# Nanobody recognition of the RelE toxin

The target is the RelE toxin of the RelE/RelB toxin-antitoxin system from *Pseudidiomarina woesei*.

Target sequence: MTFVETSLFTRQMNECSTDDELRMLQIELIANPEKGAVIPGAGGLRKVRMGIGNSGKSGGARVINYFAQPEYIYLLFVYLKSKKINLSAKEKSILTTLVAQLKGDMK

Starting nanobody, numbered sequentially along the chain: EVQLVESGGGLVQAGDSLRLSCTASGRTLRTGWPAWFRQAPGKEREFVSVIYWSSGSPDYADSVRGRFSISADSAKNTVYLQMNSLKPEDTAVYYCAVLSAPYTDDTDTKVPKVHWGQGTQVTVSS

In silico complex, binder last:
Amino acid sequence: MTFVETSLFTRQMNECSTDDELRMLQIELIANPEKGAVIPGAGGLRKVRMGIGNSGKSGGARVINYFAQPEYIYLLFVYLKSKKINLSAKEKSILTTLVAQLKGDMK
Amino acid sequence: EVQLVESGGGLVQAGDSLRLSCTASGRTLRTGWPAWFRQAPGKEREFVSVIYWSSGSPDYADSVRGRFSISADSAKNTVYLQMNSLKPEDTAVYYCAVLSAPYTDDTDTKVPKVHWGQGTQVTVSS
Repeated sequence: MTFVETSLFTRQMNECSTDDELRMLQIELIANPEKGAVIPGAGGLRKVRMGIGNSGKSGGARVINYFAQPEYIYLLFVYLKSKKINLSAKEKSILTTLVAQLKGDMK
Repeated sequence: EVQLVESGGGLVQAGDSLRLSCTASGRTLRTGWPAWFRQAPGKEREFVSVIYWSSGSPDYADSVRGRFSISADSAKNTVYLQMNSLKPEDTAVYYCAVLSAPYTDDTDTKVPKVHWGQGTQVTVSS
């Protein structure tokens, strides 16, 4: 299992969370790579909860990832639930385009 | 290259305790996030416990919280899993794993990898 943390994801992580919280999520994804909910119409993107401090997973952050079966998980986008409820249409479009490029590169 | 060696498994009775050890070589455990996983026959591998180096705080799967305790000895490059009040449901091969830290240089992309030990069998009879 290999994780790919994009530069955008790393920049967003620096604004909202710690390495320990991210690594706990990655450890959970090692056990269950399909954790979270599939985002409809987004080419296989998933939204998974990540706990922040004492807020727990339901109140913390949301991580947008793509499971490139069987060996890779791409970490693409992260936001605090307190600041954003869902991705905008523009954000979905950008991430969907990135996923299409990743699928093409893996071929 | 990280090499992980687990020890301390065995056959015990329900209610007993065991302590598992995981010793790393090739690089220190402090260059990654050490964790314990387990896999029962015919089941998928599941998370058991992790220790966070930056805070020193442990975390646990709900099924073992309050019974298992993770600790670390940086001088010995070893992480421990103390397993108390063992149940037959805890029967599994226990794996030490390390999610390796990415390099701290200014690359645009970080690619952490998982390293696994060989596993140690724990069997809890009723």

All structures and binding effects described here are computed, not measured.

## Variant 1

Ala35→Pro/Asp59→Tyr/Lys110→Arg is predicted to diminish binding greatly, so the starting nanobody remains the baseline. In that design, CDR3 residue Lys110 pairs backbone to backbone with target Glu5, Asp59 in CDR2 grazes target Met24, and Ala35 in CDR1 makes no lasting contact. The variant cannot be placed reliably on the target. Proline may distort the strand at position 35, but the edits cannot be judged separately.

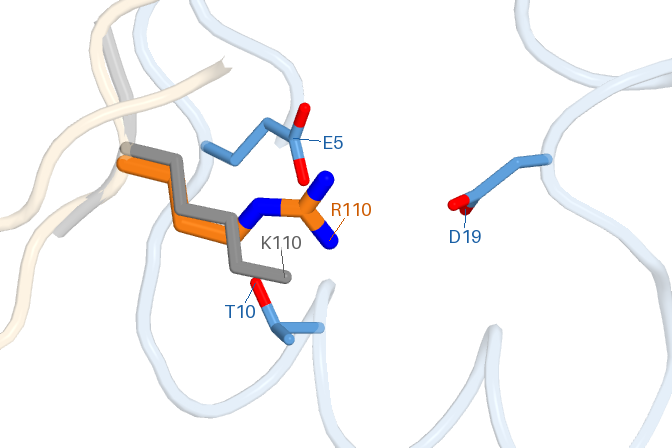
Lys110→Arg beside target Glu5, Thr10 and Asp19, with the old side chain gray, the new one orange and target residues blue. Only one of the repeated predictions is pictured each time, with dashes for its possible hydrogen bonds; the text goes by what most predictions agree on, which may be fewer bonds.

## Variant 2

Tyr52→Asp/Leu99→Asp ranks far lower and is dropped. Tyr52 in CDR2 rests against target Asp20 and Met24, and Leu99 in CDR3 against target Phe3 and Gln26. No dependable binding mode emerges for the variant. Plausibly, one new carboxylate repels target Asp20 while the other puts charge into a largely nonpolar contact.

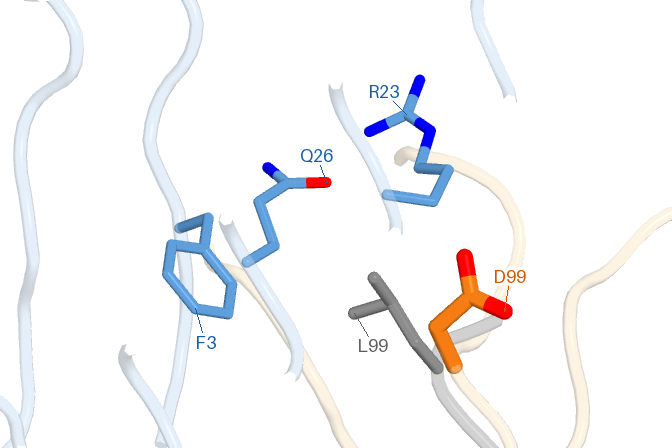
Leu99→Asp near target Phe3, Arg23 and Gln26, with the variant laid onto the earlier pose.

## Variant 3

With Asp59→Phe/Asp108→Leu, predicted binding is weaker, and the baseline stands. Both aspartates are peripheral: Asp59 brushes target Met24, and Asp108 in CDR3 skirts target Glu5, Thr6 and Ser7. The more hydrophobic variant has no reliable pose, and such light contacts do not explain why.

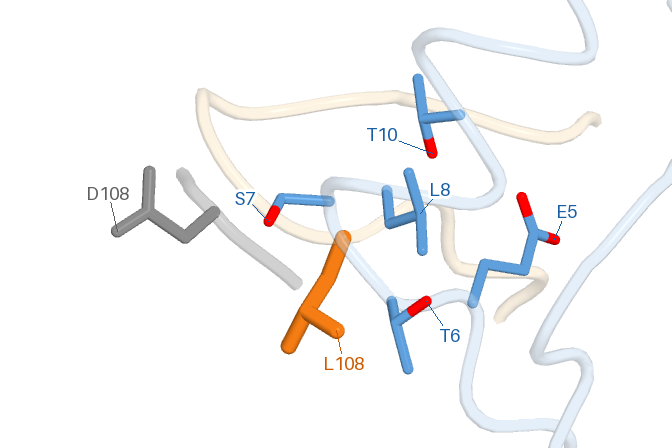
Asp108→Leu near target Glu5, Thr6 and Ser7, with the variant laid onto the earlier pose.

## Variant 4

Tyr52→Arg is predicted to boost binding and becomes the baseline. Where tyrosine lay against target Asp20 and Met24, arginine forms a salt bridge with Asp20. Nearby, binder Trp33 gains contact with both target residues, and binder Val50 with Met24. This single edit suggests that the acidic spot on the target helix favors a positive partner, while neighboring side chains can cover the methionine.

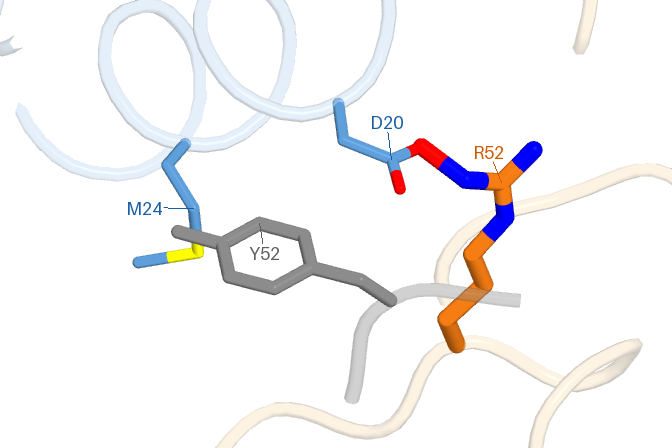
Tyr52→Arg beside target Asp20 and Met24.

## Variant 5

Trp33→Pro/Arg52→Ser/Val114→Pro brings a large predicted loss and is discarded. In the baseline, Trp33 covers target Asp20, Arg23 and Met24, Arg52 supplies the salt bridge, and Val114 in CDR3 pairs with the backbone of target Met1. The variant's placement is uncertain. It gives up a broad ring, a charge and, at 114, a backbone NH, any of which could matter.

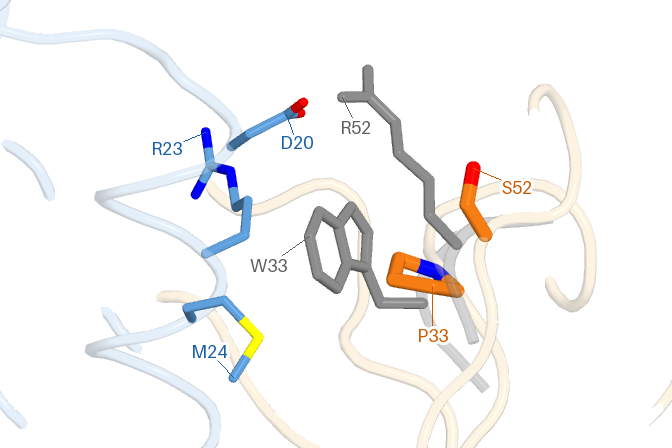
Trp33→Pro/Arg52→Ser near target Asp20, Arg23 and Met24, with the variant laid onto the earlier pose.

## Variant 6

Predicted binding is much weaker with Arg52→Asn/Thr109→Ser, which is not kept. No trustworthy pose is found. Thr109 in CDR3 only skims target Val4 and Glu5, so the likelier cause is short, neutral asparagine's inability to form the salt bridge with target Asp20.

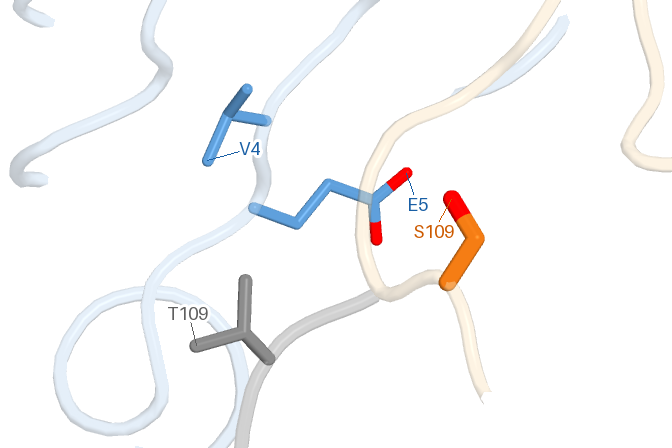
Thr109→Ser near target Val4 and Glu5, with the variant laid onto the earlier pose.

## Variant 7

Trp33→Asn/Leu99→Thr/Val111→Met ranks far below the baseline and is set aside. Trp33 and Leu99 together cover the target helix from Asp20 to Ile27, with Leu99 also reaching target Phe3. Val111 in CDR3 makes only glancing contact. The variant has no well-defined binding mode, perhaps because smaller polar side chains leave that surface poorly filled.

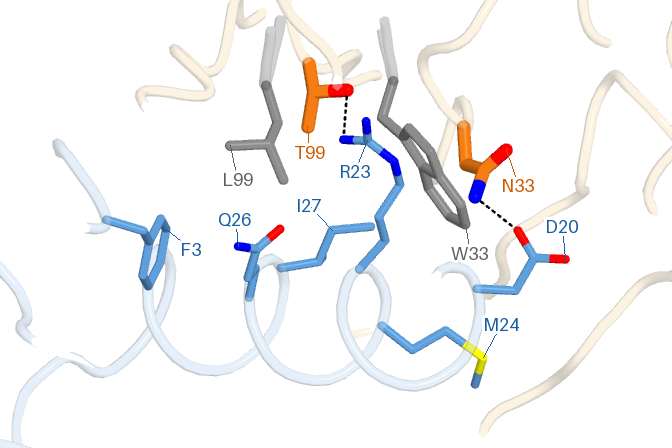
Trp33→Asn/Leu99→Thr near target Phe3, Asp20, Arg23, Met24, Gln26 and Ile27.

## Variant 8

Thr109→His/Lys110→Arg/Pro112→Tyr gives a large predicted gain and is adopted as the baseline. His109 settles against target Val4 and Thr6. Arg110 keeps the backbone pairing with target Glu5 and adds a salt bridge to it, despite lying near the like charge of target Arg23.

Tyr112 retains proline's backbone bond to target Phe3, reaches target Arg23 and Gln26, and hydrogen-bonds to target Glu5 and Arg23. Added side-chain contacts on an intact strand pairing probably explain the gain, though no single edit can be credited. Arg110 also appeared in variant 1, showing how a group's result can mislead about one member.

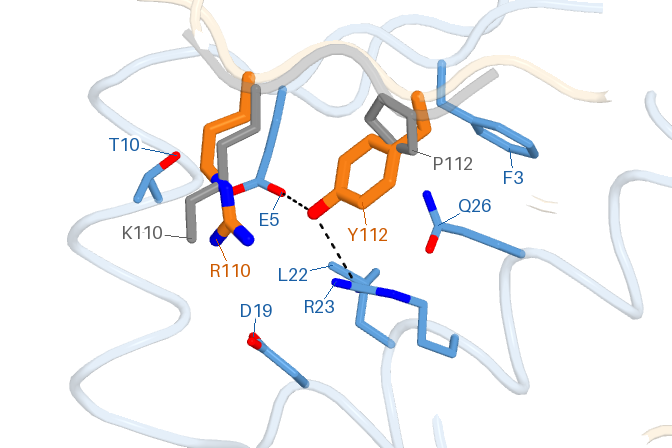
Pro112→Tyr/Lys110→Arg among target Phe3, Glu5, Asp19, Arg23 and Gln26.

## Variant 9

Asp108→Tyr/Tyr112→Val ranks higher, and both edits carry forward into the baseline. Tyr108 makes no persistent contact, and Val112 keeps only the backbone bond to target Phe3. Binder Leu99 trades target Phe3 and Gln26 for Ile30, binder Pro102 meets target Arg23, and framework Arg45 hydrogen-bonds to the backbone of target Ile30.

The smaller, strand-favoring valine may let the loop settle differently. Removing an aspartate near target Glu5 could also help.

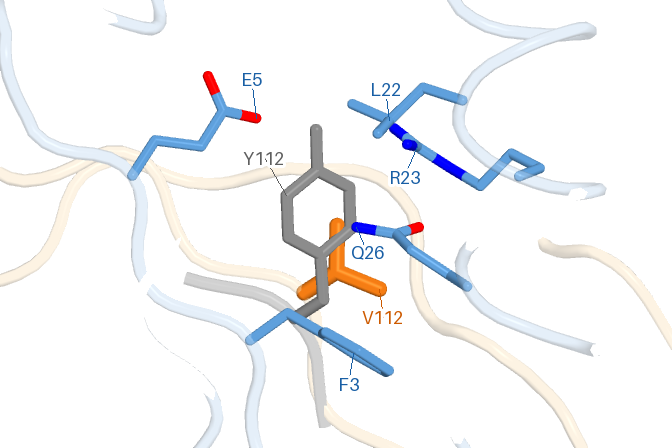
Tyr112→Val near target Phe3, Glu5, Arg23 and Gln26.

## Variant 10

Arg52→Ile/Leu99→Gly/Arg110→Ser is predicted to diminish binding sharply and is rejected. Ile52 still touches target Asp20 but cannot pair with its charge. Gly99 loses leucine's contact with target Ile27 and Ile30. Ser110 keeps the backbone pairing but forfeits the baseline's salt bridges to target Glu5 and Asp19. Binder Trp33 picks up the two isoleucines, apparently without making up for these losses.

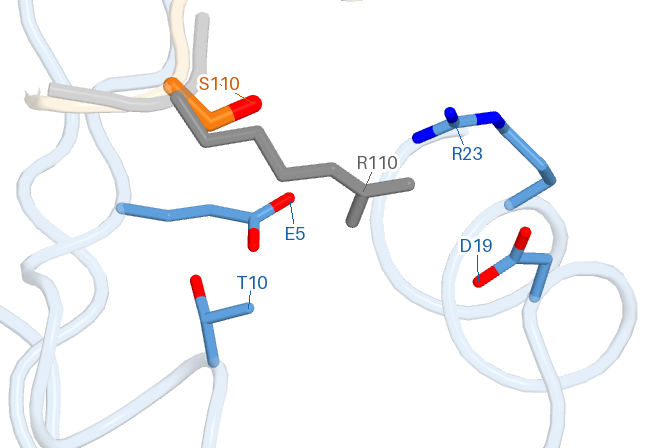
Arg110→Ser near target Glu5, Thr10, Asp19 and Arg23.

## Variant 11

Thr107→Pro, in CDR3, leads to a predicted loss, so threonine stays. Its contact with target Asp105 disappears, as do the hydrogen bonds from binder Arg45 and His109 to the backbones of target Ile30 and Glu5, respectively. Binder Tyr108 gains a backbone bond with target Ser7. Proline's rigidity seems to reshape the loop at a net cost.

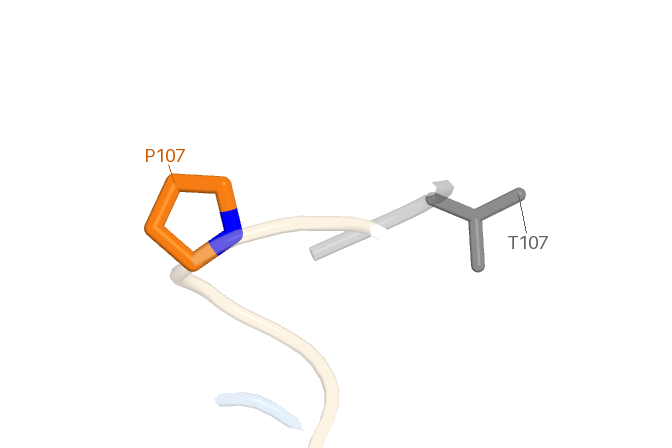
Thr107→Pro, with the old binder laid onto the new pose and no target residue close enough to draw.

## Variant 12

Ser100→Val/Val111→Ile, both in CDR3, ranks lower and is not retained. Val100 lacks serine's faint contact with target Arg23, while Ile111 meets target Val4 just as valine does. Some packing is gained nearby, but binder His109 loses its bond to the backbone of target Glu5. The contacts offer no clear explanation beyond that.

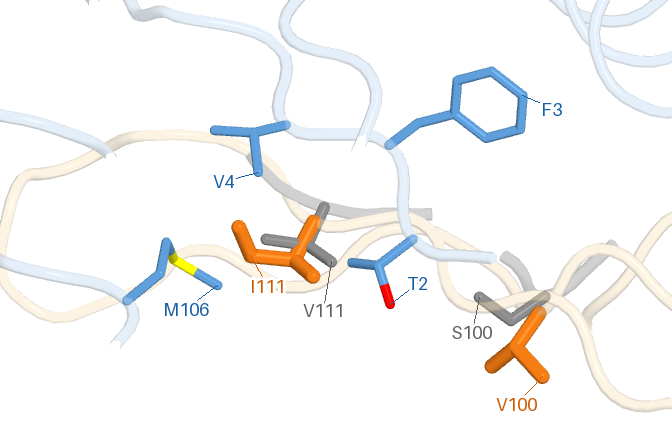
Val111→Ile/Ser100→Val, shown with target Thr2, Phe3, Val4 and Met106.

## Variant 13

Predicted binding is weaker with Arg52→Gly, and the baseline is unchanged. The salt bridge to target Asp20 vanishes, and binder Trp33 also loses touch with that residue. Because the edit is made alone, it supports arginine's role directly and suggests that its side chain helps position the tryptophan.

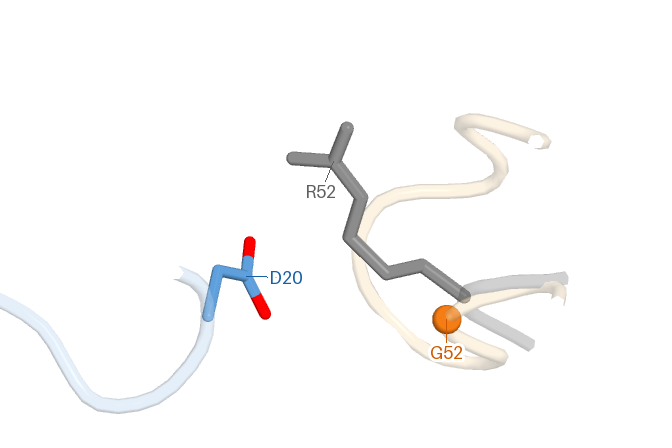
Arg52→Gly beside target Asp20.

## Variant 14

His109→Leu/Val112→Tyr is predicted to diminish binding and goes no further. In the baseline, His109 hydrogen-bonds to target Asp105 and the backbone of target Glu5. Leucine still packs against target Val4 but can make neither bond. Tyr112 regains its earlier contacts, while binder Leu99 leaves target Ile27 and Ile30. Either edit could be responsible, and a longer set of contacts at 112 does not guarantee a predicted gain.

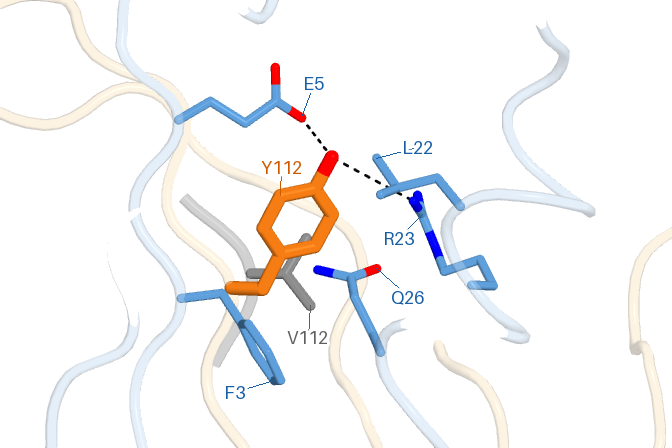
Val112→Tyr among target Phe3, Glu5, Arg23 and Gln26.

## Variant 15

A large predicted loss follows Val111→Asn/Val112→Glu, so both valines remain. Asn111 contacts target Thr2 instead of Val4. Glu112 forms a salt bridge with target Arg23 and a hydrogen bond with target Gln26, but lies close to negatively charged target Glu5. Binder Leu99 again leaves target Ile27 and Ile30. Repulsion and lost nonpolar contact probably outweigh the new polar bonds.

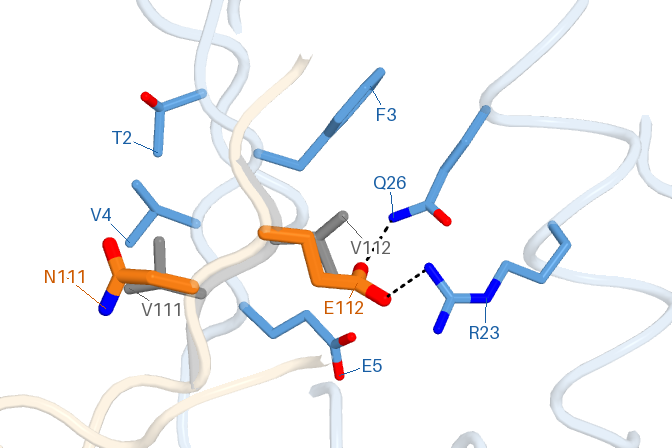
Val112→Glu/Val111→Asn near target Thr2, Val4, Glu5, Arg23 and Gln26.

## Variant 16

Val50→Ser/Arg52→Trp/Asp59→Ala, all in CDR2, ranks lower and leaves the baseline in place. Ser50 scarcely reaches target Met24 and Ile27, which valine covers. Trp52 lies against target Asp20 and Met24 without a salt bridge, and Ala59 preserves contact with Met24. Binder Arg45 and His109 also lose their bonds to the target backbone. Aromatic bulk appears not to compensate for these losses.

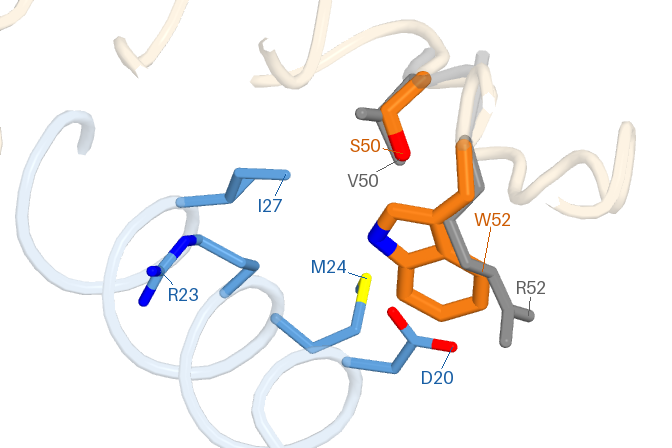
Arg52→Trp/Val50→Ser near target Asp20, Arg23, Met24 and Ile27.

## Variant 17

With Ser100→Pro/Pro102→Thr/Val114→Leu, all in CDR3, predicted binding is far weaker, and the edits are dropped. The backbone of Pro100 hydrogen-bonds to target Arg23, but Thr102 keeps little of proline's packing against that residue. Leu114 still pairs with target Met1 yet loses target Phe3. These modest changes do not fully explain the drop, and moving a proline may also disturb the loop's shape.

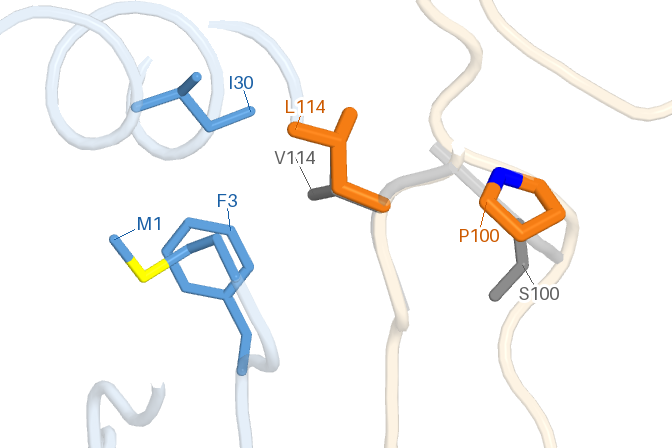
Val114→Leu/Ser100→Pro, shown with target Met1, Phe3 and Ile30.

## The final design

Variant 9 is the best overall, ranking far higher than the start, with a confidently modelled interface. Its net edits are Tyr52→Arg/Asp108→Tyr/Thr109→His/Lys110→Arg/Pro112→Val.

Final sequence: EVQLVESGGGLVQAGDSLRLSCTASGRTLRTGWPAWFRQAPGKEREFVSVIRWSSGSPDYADSVRGRFSISADSAKNTVYLQMNSLKPEDTAVYYCAVLSAPYTDDTYHRVVKVHWGQGTQVTVSS

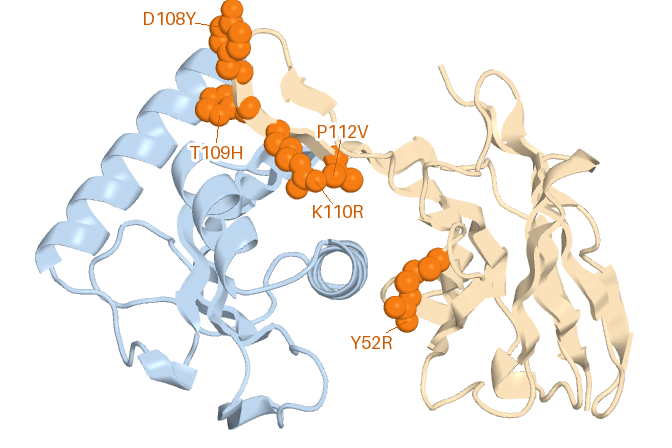
The final complex, with the target pale blue, the binder pale orange and side chains that differ from the start as orange spheres.

## What the target asks of a binder

The predictions favor a CDR3 that runs along the target's N-terminal strand, with binder residues 110, 112 and 114 pairing with the backbones of target Glu5, Phe3 and Met1. The preferred design has compact valines at 111, 112 and 114, although tyrosine is also accommodated at 112. Histidine at 109 combines packing with hydrogen bonds to target Glu5 and Asp105.

Positive side chains suit the target's acidic residues. Arg52 opposite target Asp20 has the clearest support, from single edits. Arg110 bridges to target Glu5 and Asp19 but is never tested alone.

The target helix from Met24 to Ala31 appears to need hydrophobic cover, supplied by binder Trp33, Val50 and Leu99 and by framework Phe37, Phe47 and Trp116. The last three are never varied.

The predictions disfavor removing the arginine at 52 or placing proline at 107. With less certainty, since the edits come in groups, they also argue against small or polar replacements at 33, 50 and 99, and against acidic side chains facing target Asp20 or Glu5.